Student: The target is the exodeoxyribonuclease VII small subunit from Flammeovirga.

Target sequence: MPKKEEQLTYESALEELQNIQEQLDNEEVAIDDLSKLAQRAKFLVNWCRNKLQGIDKELSDIFTEED

Starting binder: NEEEEEEEGGLGGEYKRVERRLGKAFRRLVVLQIKEDLLELKFMEFKNNPNMALIVHIIKIKLKIIKPKIAKAEARVAKLEAELKAVEEKIAQ

In silico complex, binder last:
């Protein structure tokens, strides 16, 4: 079972998001393919958001501010 | 494959025309959503960096501009989805 999420980095996720955006800009895409690209883009964005939120929490803890 | 179907008259033609318009509207919405998501990620990345205060301000302006475009694109998709459903119901009669 592929574990794409485990192999992602913030940089690679952004690169893939950019590639998806370029595909949508440069080609007519069938609605089924469009739906898959949209779902993948939403996954990547959520992954990146969670990554950044985790970093913010760690930095907050390190700098000893309450919560 | 050999011959692409042209627009047809009647309900079959109307279905294909509305379906094509829906595909274009949905593509537009997805592109805008990705652009907004990227702006929000950049905002999260830089929001607490005082050296990036100007860039954060610009991101906020871009978000303010893109959000109404997304709302308009969402409304267009919803309208076309309703139109497609109405045509489907007429075909089923």
């Amino acid at each position: 079972m592929p574990k794409k999420e485990e192999q992602l980095t913030y940089e690679s996720a952004l690169e893939e998001l950019q590639n998806i955006q370029e595909q949508l800009d440069n080609e007519e895409v069938a609605i089924d393919d469009l739906s898959k690209l949209a779902q993948r883009a939403k996954f990547l964005v959520n992954w990146c958001r969670n990554k950044l939120q985790g970093i913010d929490k760690e930095l907050s803890d390190i700098f000893t501010e309450e919560d | 494959n050999e011959e692409e179907e042209e627009e047809e008259g009647g309900l079959g033609g109307e279905y294909k025309r509305v379906e094509r318009r829906l595909g274009k509207a949905f593509r537009r919405l997805v592109v805008l959503q990705i652009k907004e998501d990227l702006l929000e990620l950049k905002f999260m990345e830089f929001k607490n960096n005082p050296n990036m205060a100007l860039i954060v301000h610009i991101i906020k302006i871009k978000l303010k501009i893109i959000k109404p475009k997304i709302a308009k694109a969402e409304a267009r998709v919803a309208k076309l989805e309703a139109e497609l459903k109405a045509v489907e119901e007429k075909i089923a009669q």

Tutor: The structures and their effects on binding are all computed, and none has been tested experimentally.

Student: Does V30H/E40L favour binding or disfavour it?

Tutor: It is predicted to disfavour it. Binder Val30 rests against target Leu34 and Ala38, while binder Glu40 only grazes target Arg49. Histidine may suit that nonpolar patch poorly, but the variant has no reliable placement on the target. The starting design remains the parent sequence, the one each step builds on.

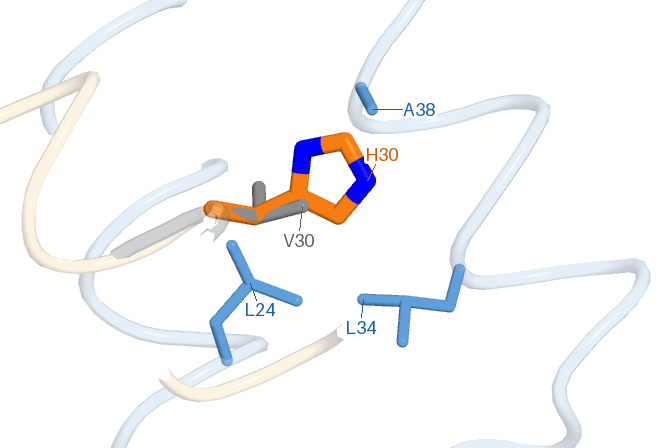
V30H overlaid on the parent's pose near target Leu24, Leu34 and Ala38, with the old side chain gray, the new orange and target residues blue. The close-ups each come from a single predicted structure, whose polar contacts are dashed; the text goes by what most predictions agree on, which may be fewer bonds.

Student: How does L41Y/M44N change affinity?

Tutor: Predicted affinity falls sharply. In the parent sequence, Leu41 meets target Cys48 and Leu52, and Met44 lies along target Arg49, Leu52 and Gln53. A bulky ring and a short polar group could each spoil this packing, and no convincing complex emerges.

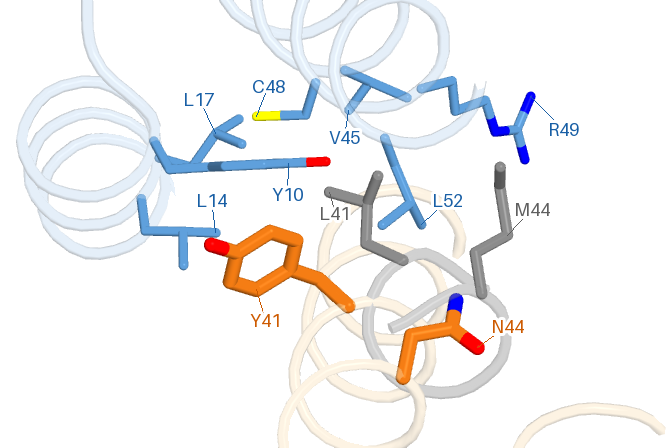
L41Y/M44N near target Cys48, Arg49 and Leu52.

Student: Is the binder worse after Q33M/E40K than the parent sequence?

Tutor: Yes, it is expected to bind worse. Binder Gln33 has no lasting contact, and the other replacement puts a positive charge near target Arg49. Repulsion is plausible, though the variant's placement is uncertain.

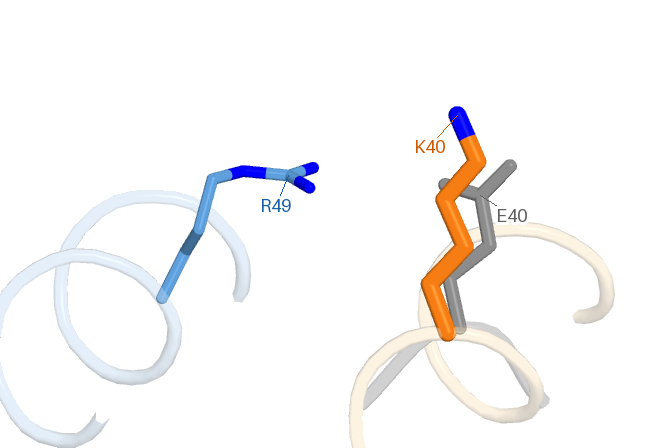
E40K overlaid on the parent's pose beside target Arg49.

Student: Does V30K weaken binding?

Tutor: Yes, in the prediction it does. With binder Val30 alone replaced, the complex becomes poorly defined. Target Leu34 and Ala38 seem to prefer a compact nonpolar neighbour to a larger polar or charged one.

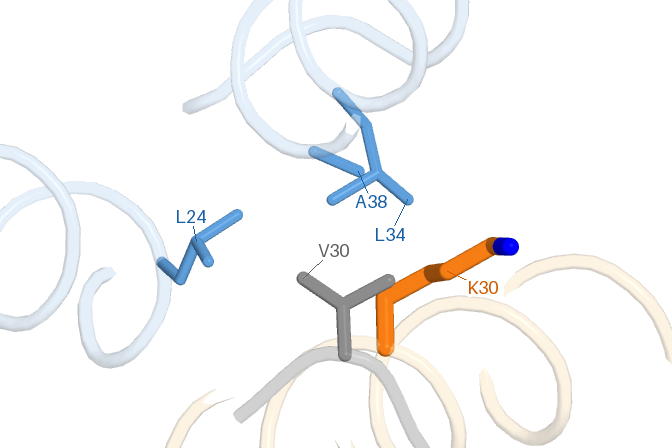
V30K near target Leu24, Leu34 and Ala38.

Student: Does E8I/F26R favour binding or disfavour it?

Tutor: Neither, the predictions suggest, so the parent sequence stays. Binder position 8 sits in a loop, with no stable target contact either way. Binder Arg26 gives up the phenylalanine's contact with target Leu34, which therefore looks dispensable.

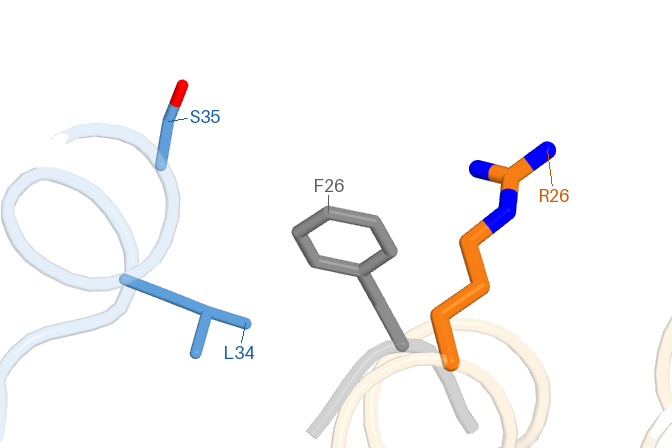
F26R near target Leu34 and Ser35.

Student: What does V31Y/I34Y do to affinity?

Tutor: It lowers modelled affinity greatly. Binder Val31 touches target Leu24, and binder Ile34 sits against target Ala41. Two large rings may overcrowd this stretch, but with no dependable structure and both changed together, neither can be singled out.

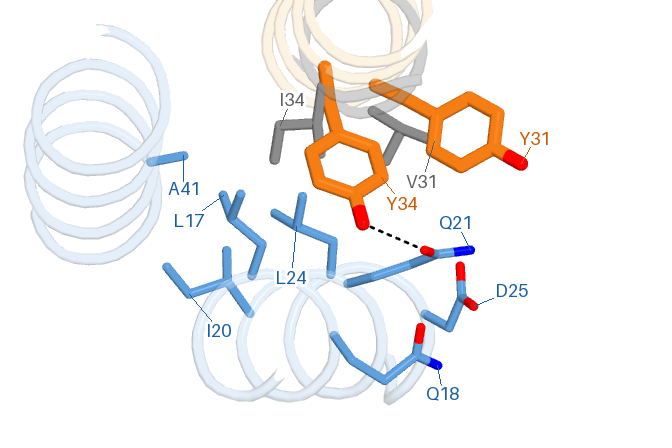
V31Y/I34Y near target Gln21, Leu24 and Ala41.

Student: Does L41V make a worse binder than the parent sequence?

Tutor: Yes, computed binding is worse. Valine keeps the nonpolar character of binder Leu41 but is shorter and branches nearer the backbone. Shape probably matters beside target Cys48 and Leu52, although the new contacts are unresolved.

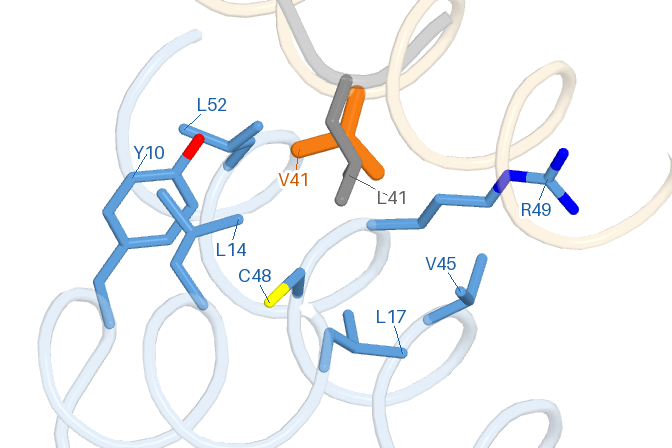
L41V near target Val45, Cys48 and Leu52.

Student: Does M44W weaken binding?

Tutor: Yes, it is predicted to. The binder's flexible methionine follows target Arg49, Leu52 and Gln53, where a broad, rigid tryptophan may not fit. No trustworthy arrangement is available to check that.

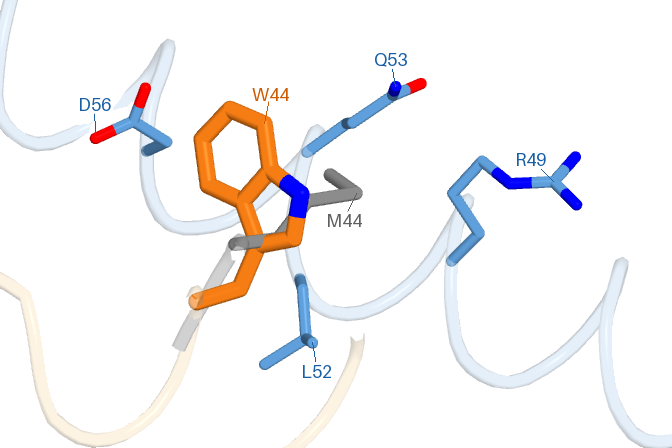
M44W near target Arg49, Leu52, Gln53 and Asp56.

Student: Is R27L/L38F favourable or unfavourable for binding?

Tutor: Unfavourable, as modelled. Binder Arg27 leans on target Leu34, and binder Leu38 on target Leu17 and Gln21. Lost reach at 27 or added bulk at 38 could be responsible, but how this variant sits is unclear.

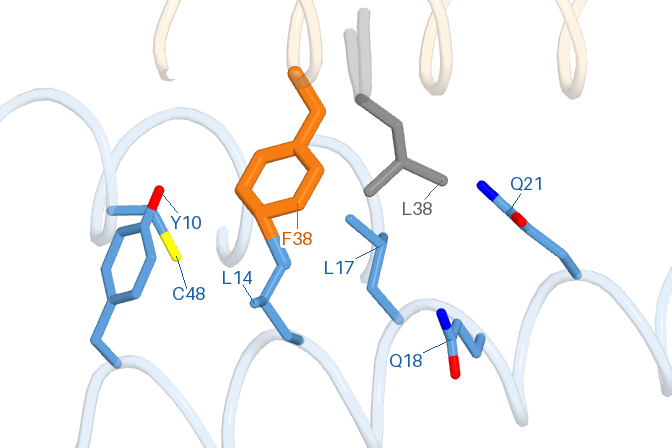
L38F near target Leu17, Gln18 and Gln21.

Student: How does M44R change affinity?

Tutor: It probably lowers it, going by the prediction. The binder trades a nonpolar side chain for a positive one next to target Arg49. Like charges may repel, though the bound arrangement is uncertain.

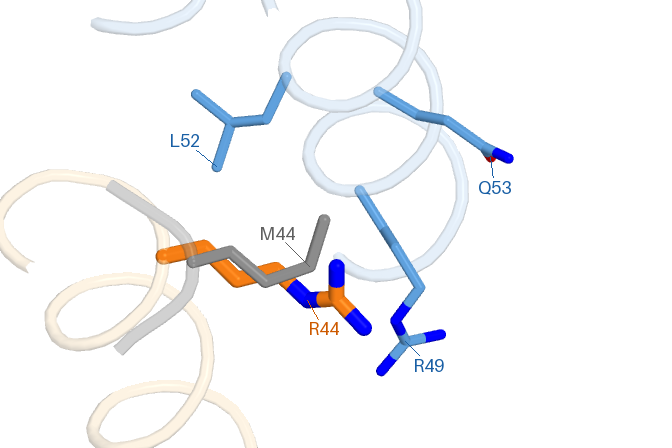
M44R near target Arg49, Leu52 and Gln53.

Student: Is the binder worse after G23H than the parent sequence?

Tutor: No, it is predicted to bind better. Gly23, in the binder's first helix, has no steady contact. Histidine reaches a target loop, hydrogen bonding to the backbone of Val29 and resting against neighbouring Ile31. That anchor apparently outweighs a lost salt bridge between binder Lys47 and target Asp56. G23H joins the parent sequence.

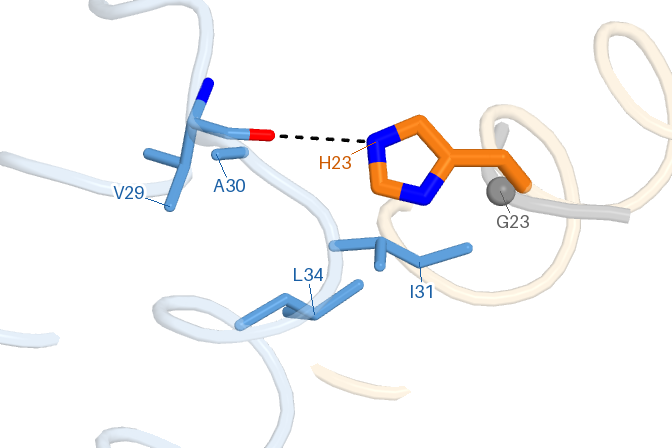
G23H near target Val29, Ala30, Ile31 and Leu34.

Student: Does D37G weaken binding?

Tutor: No, modelled binding looks unaffected. Binder Asp37 now pairs with target Lys42 and touches target Val45. Glycine loses the salt bridge and most of that packing, while binder Ile34 gains contact with target Ile20, perhaps compensating. The parent sequence keeps Asp37.

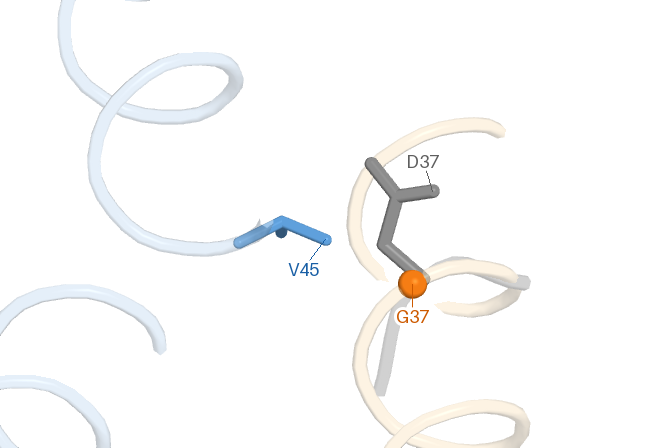
D37G beside target Val45, with the old binder overlaid on the new pose.

Student: Does V31Y/M44R favour binding or disfavour it?

Tutor: It disfavours it in the prediction. Binder Tyr31 keeps valine's contacts with target Leu24 and Asp25 and adds target Gln21, which binder Lys35 stops touching. Binder Arg44 loses target Gln53 and brings its charge close to target Arg49. Since M44R also hurts alone, it is the likelier cause.

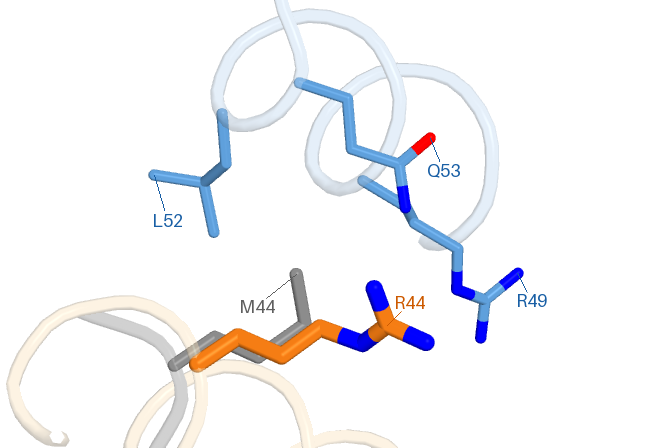
M44R beside target Arg49, Leu52 and Gln53.

Student: How does L41I/M44V affect affinity?

Tutor: Computed affinity drops a long way. Binder Ile41 keeps target Cys48 but exchanges Arg49 for Tyr10, Leu14 and Val45. Binder Val44 retains only target Leu52, and binder Glu40 gains a salt bridge to target Arg49. These contacts hardly explain so large a loss. Both replacements branch near the backbone, which may suit the helix poorly.

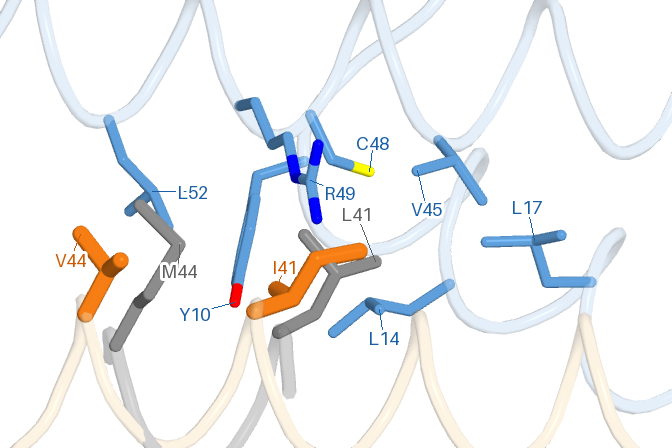
L41I/M44V near target Tyr10, Leu14, Cys48 and Leu52.

Student: Does L38Q/M44R leave a worse binder than the parent sequence?

Tutor: Yes, it is expected to bind far worse, and no clear complex forms. Besides the unfavourable arginine, the binder loses the leucine that lies against target Leu17. Glutamine may cover that residue less well, but its share is unknown.

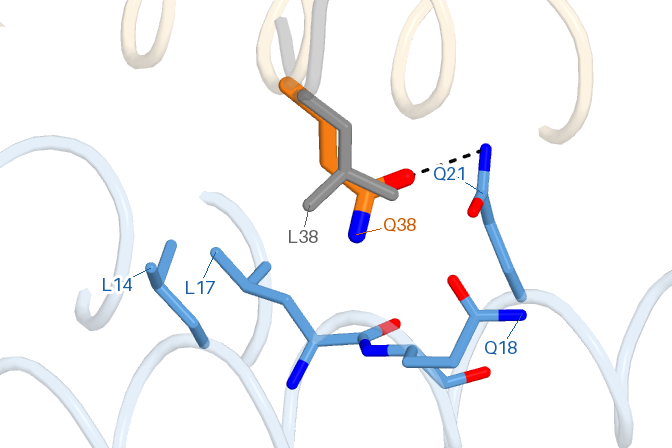
L38Q near target Leu14, Leu17, Gln18 and Gln21.

Student: Does V31Y/L38K weaken binding?

Tutor: No, it strengthens predicted binding, and both replacements enter the parent sequence. Binder Lys38 still lies against target Leu17 and adds hydrogen bonds to target Gln18 and Gln21. A long carbon chain with a polar tip seems suited to this mixed surface. Binder Tyr31 keeps target Leu24 and trades Asp25 for Gln21, which binder Lys35 releases. Neither replacement is tried alone, so the credit stays with the pair.

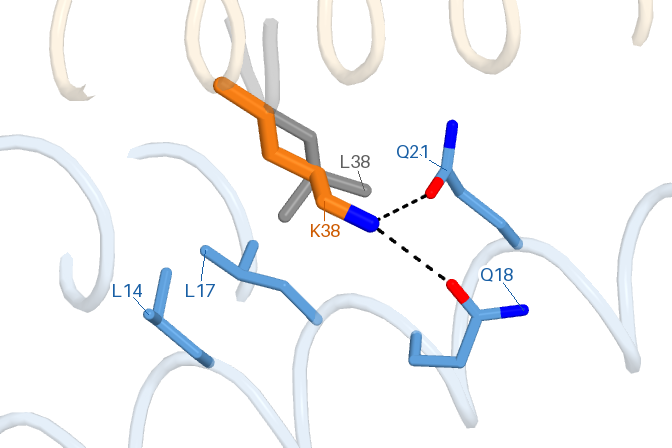
L38K near target Leu14, Leu17, Gln18 and Gln21.

Student: Does F26R/M44L favour binding or disfavour it?

Tutor: It favours it, as modelled, and both are carried forward. Binder Arg26 merely brushes target Leu34, and binder Leu44 keeps only target Arg49, so these reduced contacts don't explain the gain. Shifts elsewhere might. Binder Glu45 now meets target Leu52, and binder Tyr31 gains a backbone hydrogen bond with target Gln21. Binder Arg27 settles against target Val29 while losing its hydrogen bond to the backbone of target Leu24.

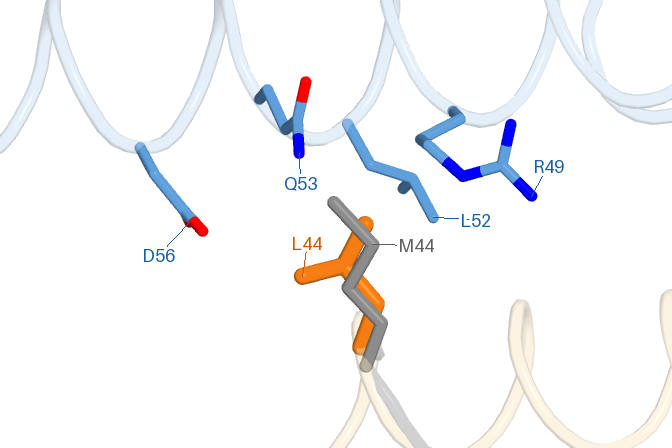
M44L near target Arg49, Leu52, Gln53 and Asp56.

Student: How does L41M/E45N change affinity?

Tutor: It is predicted to lower it steeply. Binder Leu41 nestles among target Val45, Cys48 and Arg49, and binder Glu45 touches target Leu52. Flexible methionine may fit less snugly, and asparagine may fall short, but the variant cannot be placed reliably.

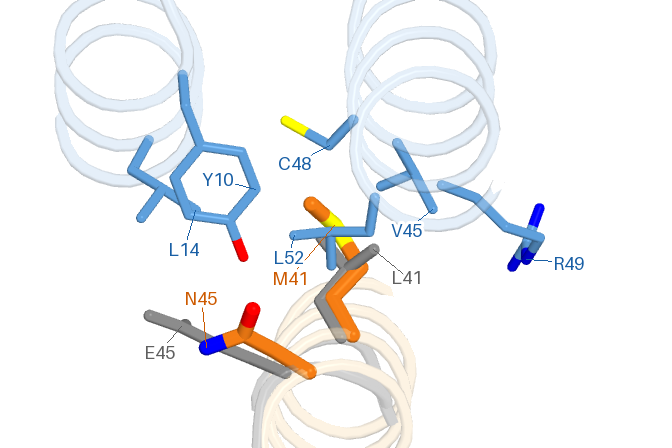
L41M/E45N overlaid on the parent's pose near target Val45, Cys48, Arg49 and Leu52.

Student: Is the binder worse after I34L/L41V than the parent sequence?

Tutor: Yes, its computed binding is worse. Binder Leu34 swaps target Leu17 for Ile20. Binder Val41 keeps target Cys48 and gains Tyr10, but loses Val45 and Arg49. Binder Glu45 gains a hydrogen bond and packing with target Tyr10, while binder Lys38 loses its bond to target Gln21. L41V hurts alone too, so I34L need not be to blame.

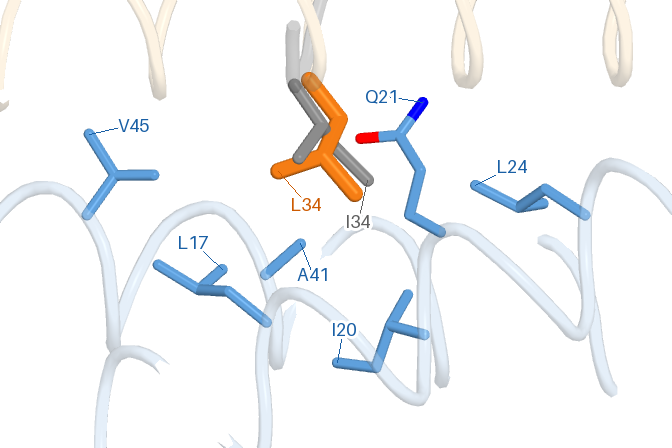
I34L near target Leu17, Ile20, Gln21 and Ala41.

Student: Which design comes out best?

Tutor: The one carrying G23H/F26R/V31Y/L38K/M44L. It is predicted to bind far better than the start, with a confidently modelled interface.

Final sequence: NEEEEEEEGGLGGEYKRVERRLHKARRRLVYLQIKEDKLELKFLEFKNNPNMALIVHIIKIKLKIIKPKIAKAEARVAKLEAELKAVEEKIAQ

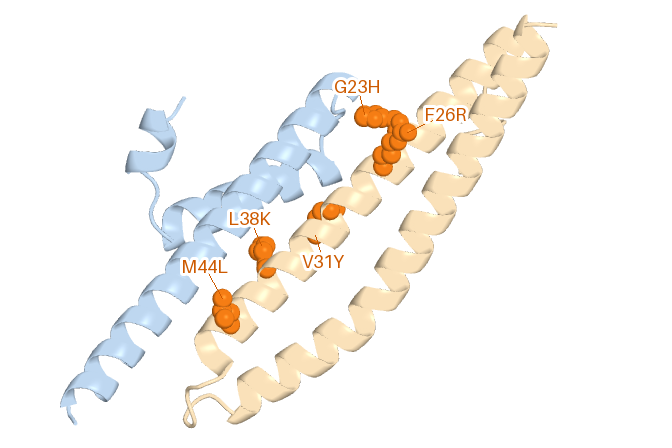
The final complex, with the target pale blue, the binder pale orange and side chains that differ from the start as orange spheres.

Student: What does this target want from a binder?

Tutor: The predictions favour one helical face with closely fitting aliphatic side chains. Binder Val30 sits on target Leu24, Leu34 and Ala38, binder Ile34 on target Leu17, Gln21 and Ala41, and binder Leu41 on target Val45, Cys48 and Arg49. Every variant that alters one of these fares worse, though mostly alongside another replacement.

Around that core, they favour side chains that both pack and hydrogen bond: binder His23 at the target's Val29 loop, and binder Lys38 across target Leu17, Gln18 and Gln21, accompanied by binder Tyr31. Binder position 44 does best with leucine or methionine, while 26 and 37 appear tolerant.

On the binder, they argue against large polar residues at 30, against changing leucine's shape at 41, and against tryptophan or a positive charge at 44, beside target Arg49. More tentatively, they also disfavour a ring at binder position 34.